Student: What surface of the MADF domain-containing protein does this nanobody cover? Here are the sequences.

Target: MSSKLFDTIEFLKSYEEHPCLWNKTIPDFHNRLKRDAAEEQLLPISGLANIKELHAKIRSIRGTYNQEVAKINKSMRTGSGTSDIYKPKLQWFSYADSFLRKNVDLNMQTESNLVS

Starting nanobody: EVQLVESGGGLVQPGGSLRLSCAASGFTISTYNMAWFRQAPGKEREFVAESDIDGTLTYGASVVGRFTMSRDDSKNTVYLQMNSLRAEDTAVYYCAAYRDPYSEDYEEYWGQGTLVTVSS

This is the structural model for those sequences.
Amino acid sequence: MSSKLFDTIEFLKSYEEHPCLWNKTIPDFHNRLKRDAAEEQLLPISGLANIKELHAKIRSIRGTYNQEVAKINKSMRTGSGTSDIYKPKLQWFSYADSFLRKNVDLNMQTESNLVS
Amino acid sequence: EVQLVESGGGLVQPGGSLRLSCAASGFTISTYNMAWFRQAPGKEREFVAESDIDGTLTYGASVVGRFTMSRDDSKNTVYLQMNSLRAEDTAVYYCAAYRDPYSEDYEEYWGQGTLVTVSS
């Protein structure tokens, strides 16, 4: 039933096993056959009705994650120390962050506007 | 710079209507899938509607029959007509634009959101 609780962490564990769905730096990210196969494996795990709903869920998770990263980055520009840095309250943030973090050290590049 | 700017949110009574707009700048929406998502306080972001580049419309189950999405490529804008509004439609509504990930130019953009409150 669609009213059952969605377990975002369990979904993310399966999603992580398919880098072609999230790792823009590898050629498989653009590979239709690899992405289609990964999505067909994820769909039953998600409990969603079809691939379009799966795409929407992934987009929702990625959009929410990116918003939390943006809050962290903003707090680094305005904070005076590590205790002032925004801490996401999402239970699944740290898990998503373990593999979705961009390959660029944002602390050293675009967030260099930290108060110093 | 790429921007998506949502507007048209506000306070409305149950059973009322609102029309949201999302104006794009820095890119042309005609080659993008365009979508609306919403996020109620304390809840996960939820799919609302999508218009793909072919004009095919898809709706979330909670809004089908009540919401209508459209796009106007000449104004670089998409719309969400929201009818028969209910308290559970209260949320920040976000516009999103994205291309097919099979393209080397895969990009995904989000707006800042517009608040819709359905309350008597």

Tutor: A mostly helical, positively charged surface. Numbering sequentially along each chain, the binder's CDR3 lies against the target's K24, F29, H30, R32, R35 and R59. CDR2 meets target K52, while the framework covers target A56, S60 and G63 and reaches Q67 and W92. All structures and binding effects here come from calculation, not experiment. Each trial mutates the incumbent, the best binder so far, and is compared with it.

Student: What does the first trial, Y98D, E104G, Y106F and E108L in CDR3, do?

Tutor: The set is predicted to be very harmful, leaving no reliable pose. Originally, binder Y98 packs against target R59, E108 forms a salt bridge with that arginine, and Y106 rests on target K24 and F29. Binder E104 only grazes target H30. Disturbing both partners of R59 may matter, but no mutation is isolated.

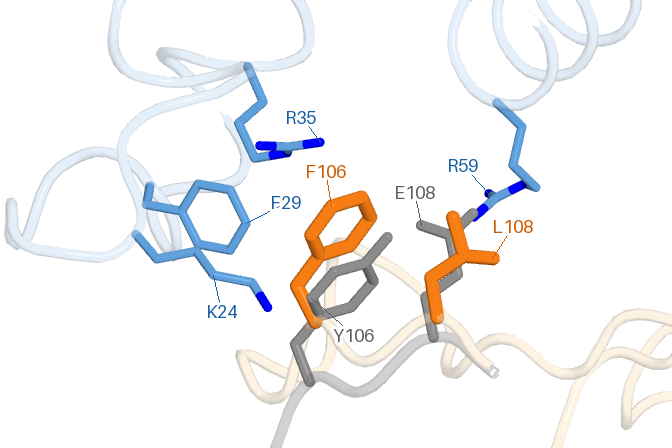
Y106F and E108L overlaid on the earlier pose near target K24, F29, R35 and R59, with old side chains gray, new ones orange and target residues blue. Here and below, any dashes link polar atoms that lie close in one sampled model; the discussion ignores those that don't recur across predictions.

Student: What about A96Y alone?

Tutor: It is computed to be strongly unfavorable. Binder A96, at the base of CDR3, has no stable target contact, and with tyrosine the binding mode becomes uncertain. The ring may not fit this arrangement, though the contacts don't establish that.

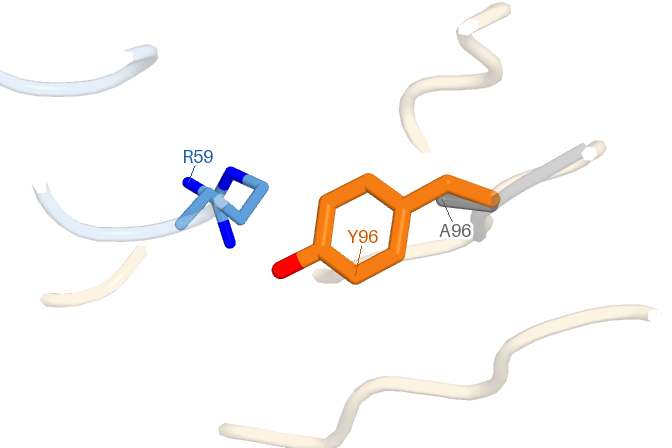
A96Y superposed on the earlier pose, beside target R59.

Student: And Y106L with E108P?

Tutor: Expect a sharp reduction in affinity, with no dependable pose. Leucine removes the ring lying on target K24 and F29, while proline cannot salt-bridge to R59 and constrains the backbone. Either could be responsible.

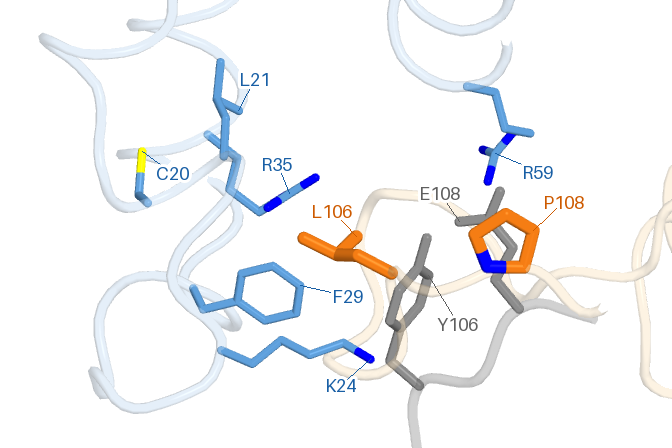
Y106L and E108P on the earlier pose, near target K24, F29, R35 and R59.

Student: How do D100E and Y106R fare?

Tutor: They are predicted to be very harmful, and the binder finds no convincing placement. Its D100 only brushes target R32. Arginine at 106 would put positive charge beside target K24, a plausible but unproven cause.

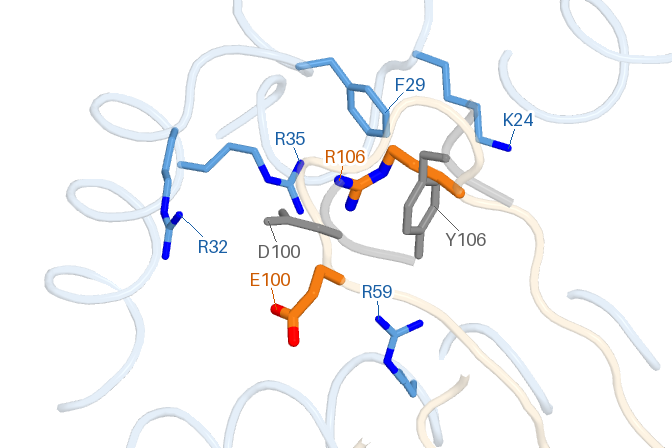
Y106R and D100E with target K24, F29, R32, R35 and R59.

Student: Next, Y102W with E108N?

Tutor: This pair is computed to be highly unfavorable. Binder Y102 packs on target N31, R32 and R35 and hydrogen-bonds to D36. Tryptophan lacks its hydroxyl, and asparagine lacks the charge that pairs E108 with target R59. Without a trustworthy new pose, I cannot apportion blame.

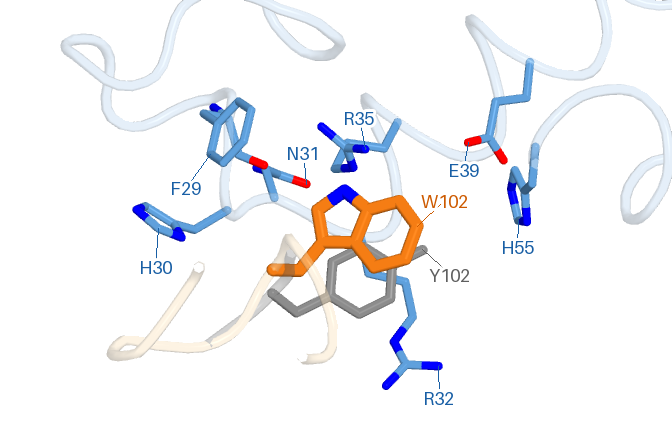
Y102W placed on the earlier pose, near target H30, N31, R32 and R35.

Student: What happens with just Y98G?

Tutor: Affinity is expected to fall steeply, and no clear pose survives. Glycine removes the side chain lying against target R59 and makes the loop more flexible. This design apparently needs support there.

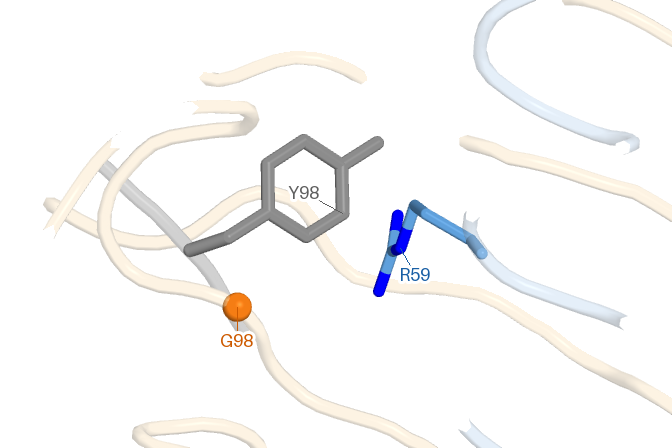
Y98G beside target R59.

Student: Suppose we combine Y98F, D100E, Y102V and Y106N?

Tutor: The combination is predicted to be severely harmful, with the pose unresolved. Phenylalanine keeps a ring for target R59, but the rings against target R32 and F29 both disappear. That says little about phenylalanine itself.

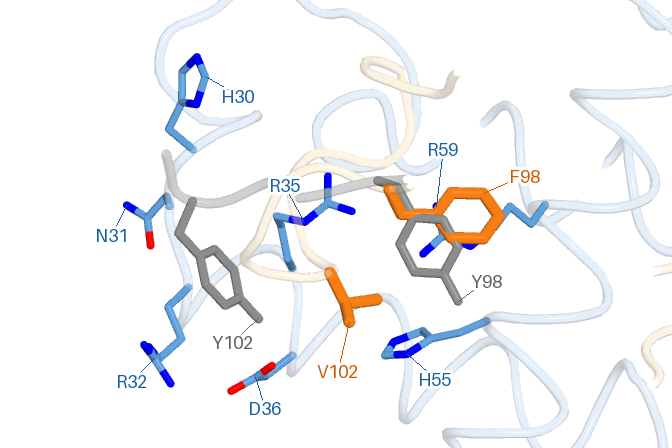
Y102V and Y98F overlaid on the earlier pose, near target R32, R35, D36 and R59.

Student: What does P101W do?

Tutor: It is expected to enhance affinity, and becomes the incumbent. Binder P101 packs on target F29 and R35, with a backbone hydrogen bond to H30. Tryptophan keeps these and also reaches target H55, I58 and R59. The broader packing presumably outweighs losing binder F37's contact with target A56 and Y102's bond to target D36.

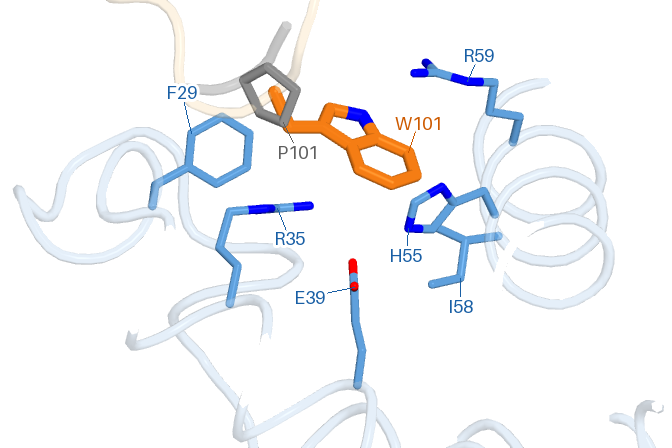
P101W among target F29, R35, H55, I58 and R59.

Student: With W101 in place, how is Y98R?

Tutor: It is computed to be very unfavorable, giving no credible pose. A ring packed against target R59 becomes another positive charge, so repulsion is a reasonable inference.

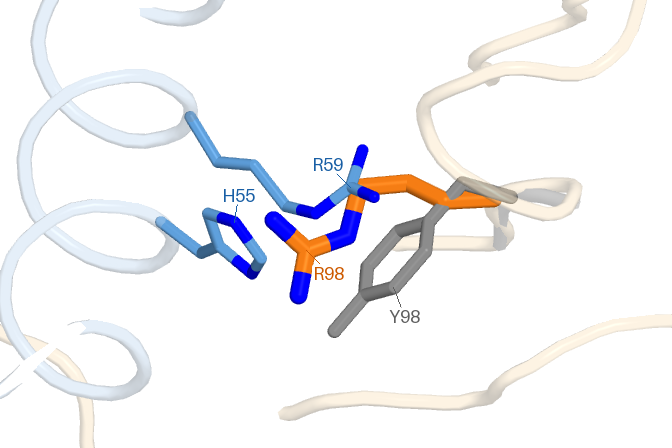
Y98R on the earlier pose, near target H55 and R59.

Student: And N33D in CDR1, T58Y in CDR2, plus Y98E and D100G?

Tutor: Together they are expected to reduce affinity greatly. Binder E98 adds a salt bridge with target R59 and Y58 packs on K52 as threonine did, while positions 33 and 100 make no lasting contact before or after. But the pose shifts. Binder E44 gains a hydrogen bond to target T8 and W101 reaches R62, yet the backbone bonds from W101 and S103 to target H30 vanish, as does Y106's packing on K24. Losing that grip may outweigh the gains.

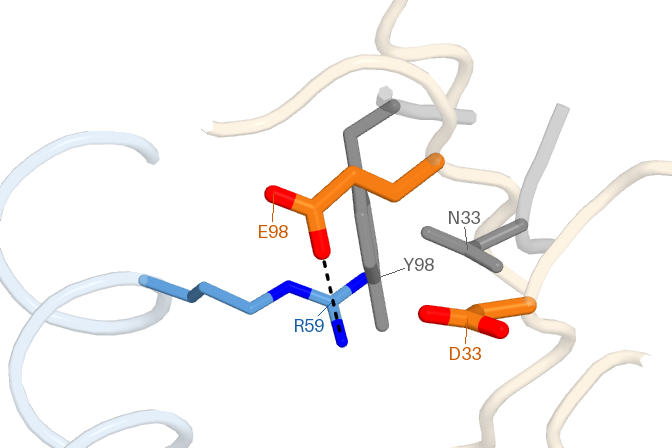
Y98E and N33D, with target R59.

Student: What of Y98Q, W101G, E104L and E108W?

Tutor: They are predicted to be very harmful, and the binder has no settled position. Glycine gives up W101's broad packing around target F29 and R35, while both Y98 and E108 change beside target R59. Several losses could contribute.

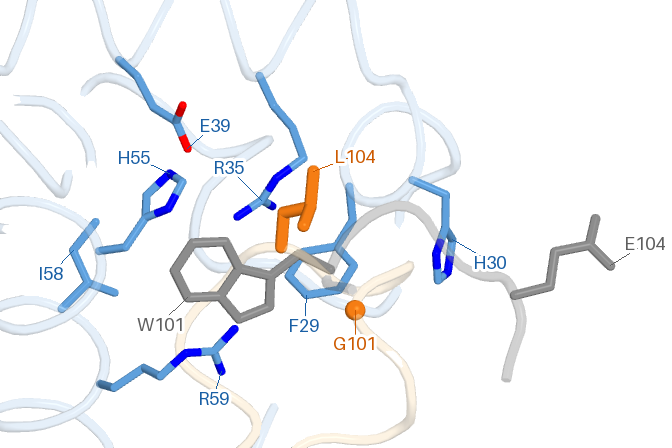
W101G and E104L superposed on the earlier pose, near target F29, H30, R35 and R59.

Student: How about Y98R, R99Y, S103G and E104R?

Tutor: The result is computed to be strongly unfavorable, with no reliable pose. Binder R99 and E104 hardly touch the target, and S103 bonds to target H30 through its backbone. Y98R is predicted to be harmful alone, so it could suffice, and E104R adds further positive charge.

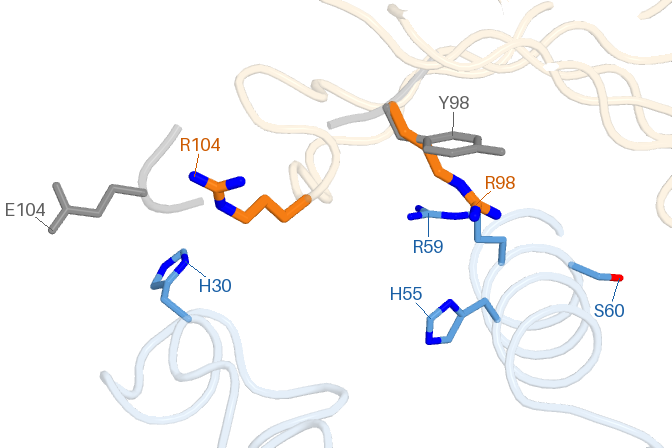
E104R and Y98R on the earlier pose, near target H30, H55, R59 and S60.

Student: What comes of T58Y, A96Y, W101P and Y102T?

Tutor: This set is predicted to be helpful and becomes the incumbent. Binder Y58 keeps the packing on target K52, and Y96 now packs on R59. The restored P101 gives up tryptophan's extra reach but holds target F29, R35 and H30. T102 retains contact with target H30 and R32 and adds a hydrogen bond to R32.

The pose shifts too: binder E44 and R45 gain contacts with target T64, and R45 with G63, while E108 loses its bridge to R59. That shift may explain why Y96 is tolerated here, though no single mutation can take credit.

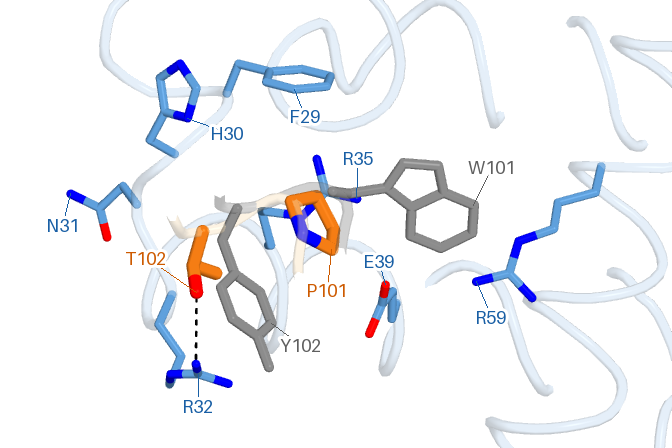
W101P and Y102T beside target F29, H30, R32 and R35.

Student: What does N33D do by itself on this incumbent?

Tutor: A large drop in affinity is expected, and the pose becomes uncertain. Binder N33 has no persistent target contact, so the contacts don't explain it. It may support the neighboring loops.

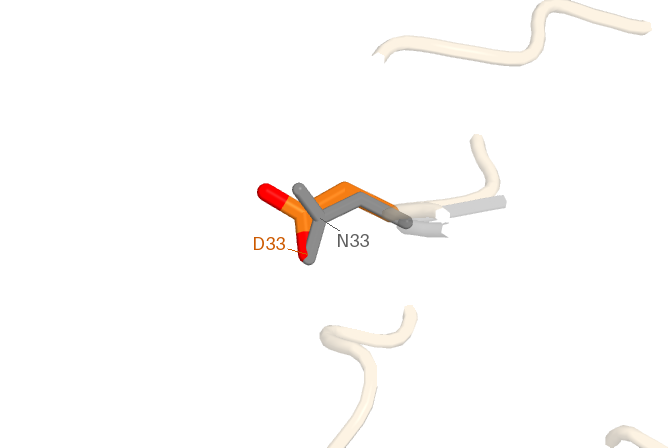
N33D, with no target residue near enough to draw.

Student: And E50D, D52E and Y58Q in CDR2, with D100T?

Tutor: They are computed to be highly unfavorable, leaving no convincing pose. In the incumbent, binder E50 forms salt bridges with target K52 and R59, D52 with K52, and D100 with R32, while Y58 packs on K52. The acid swaps preserve charge but alter reach, and the others remove a ring and a charge. Any could matter.

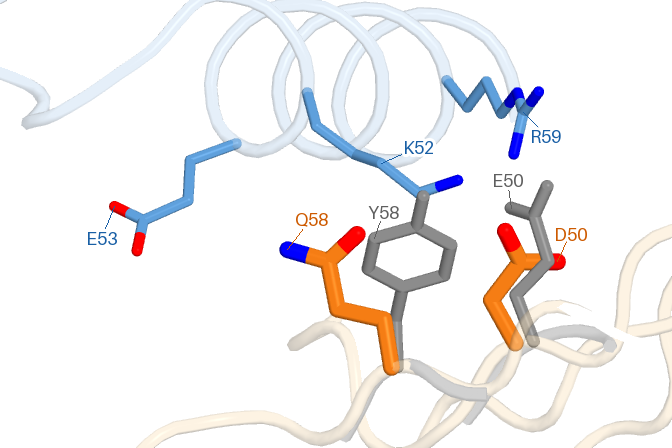
Y58Q and E50D near target K52, E53 and R59.

Student: What about Y98E with S103T?

Tutor: The pair is expected to enhance affinity and is carried forward. Binder Y98 packs on and hydrogen-bonds to target R59, whereas E98 forms salt bridges with both R59 and R62. Binder E108 also pairs with R62, and T103 keeps the backbone bond to target H30. Charge matching is the likely benefit, although Y98E isn't isolated. Unlike the earlier E98 variant, this one retains N33 and D100 and has Y96 packing on target R59.

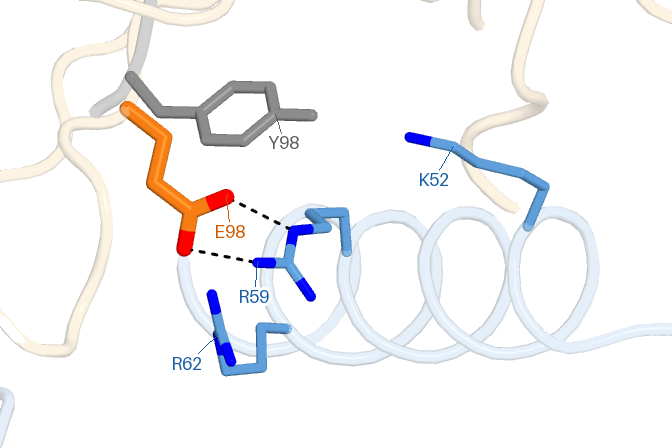
Y98E with target K52, R59 and R62.

Student: Which design is best overall?

Tutor: This latest one, carrying T58Y, A96Y, Y98E, Y102T and S103T. It is predicted to bind far better than the start, with a confidently modelled interface.

Final nanobody: EVQLVESGGGLVQPGGSLRLSCAASGFTISTYNMAWFRQAPGKEREFVAESDIDGTLYYGASVVGRFTMSRDDSKNTVYLQMNSLRAEDTAVYYCYAERDPTTEDYEEYWGQGTLVTVSS

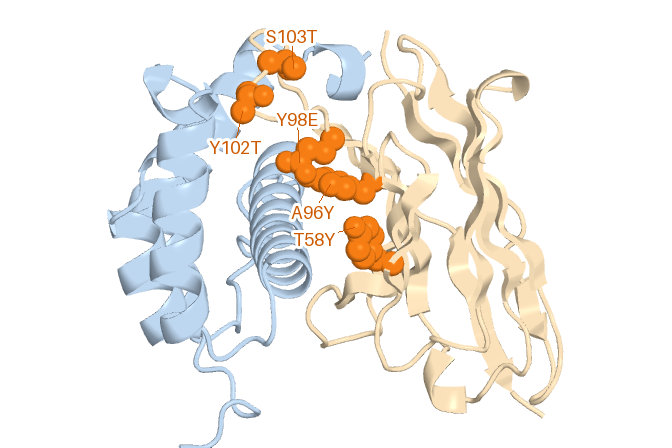
The final complex, with the target pale blue, the binder pale orange and side chains differing from the start as orange spheres.

Student: So what does this target want from a binder?

Tutor: The predictions favor acids facing its basic residues: binder D52 at target K52, D100 at R32, E98 at R59 and R62, and E108 at R62. They also favor rings against the long charged side chains, with binder Y58 on target K52, Y96 on R59, and Y106 on K24 and F29.

At the CDR3 tip, binder 101 suits proline or tryptophan, depending on context, packing on target F29 and R35. Threonine at 102 offers a hydrogen bond to target R32, and the backbones of 101 and 103 hold H30. Framework residues F37, E44, R45, F47 and W110 cover the target's helix from A56 to T64 and reach L90 and W92.

The predictions argue against glycine or arginine at binder 98 and aspartate at 33. Replacing Y106 or E108 also looks risky, though those changes come only in groups. Finally, avoid judging a mutation apart from its neighbors: Y96 and E98 each appear in both a much poorer design and the best one.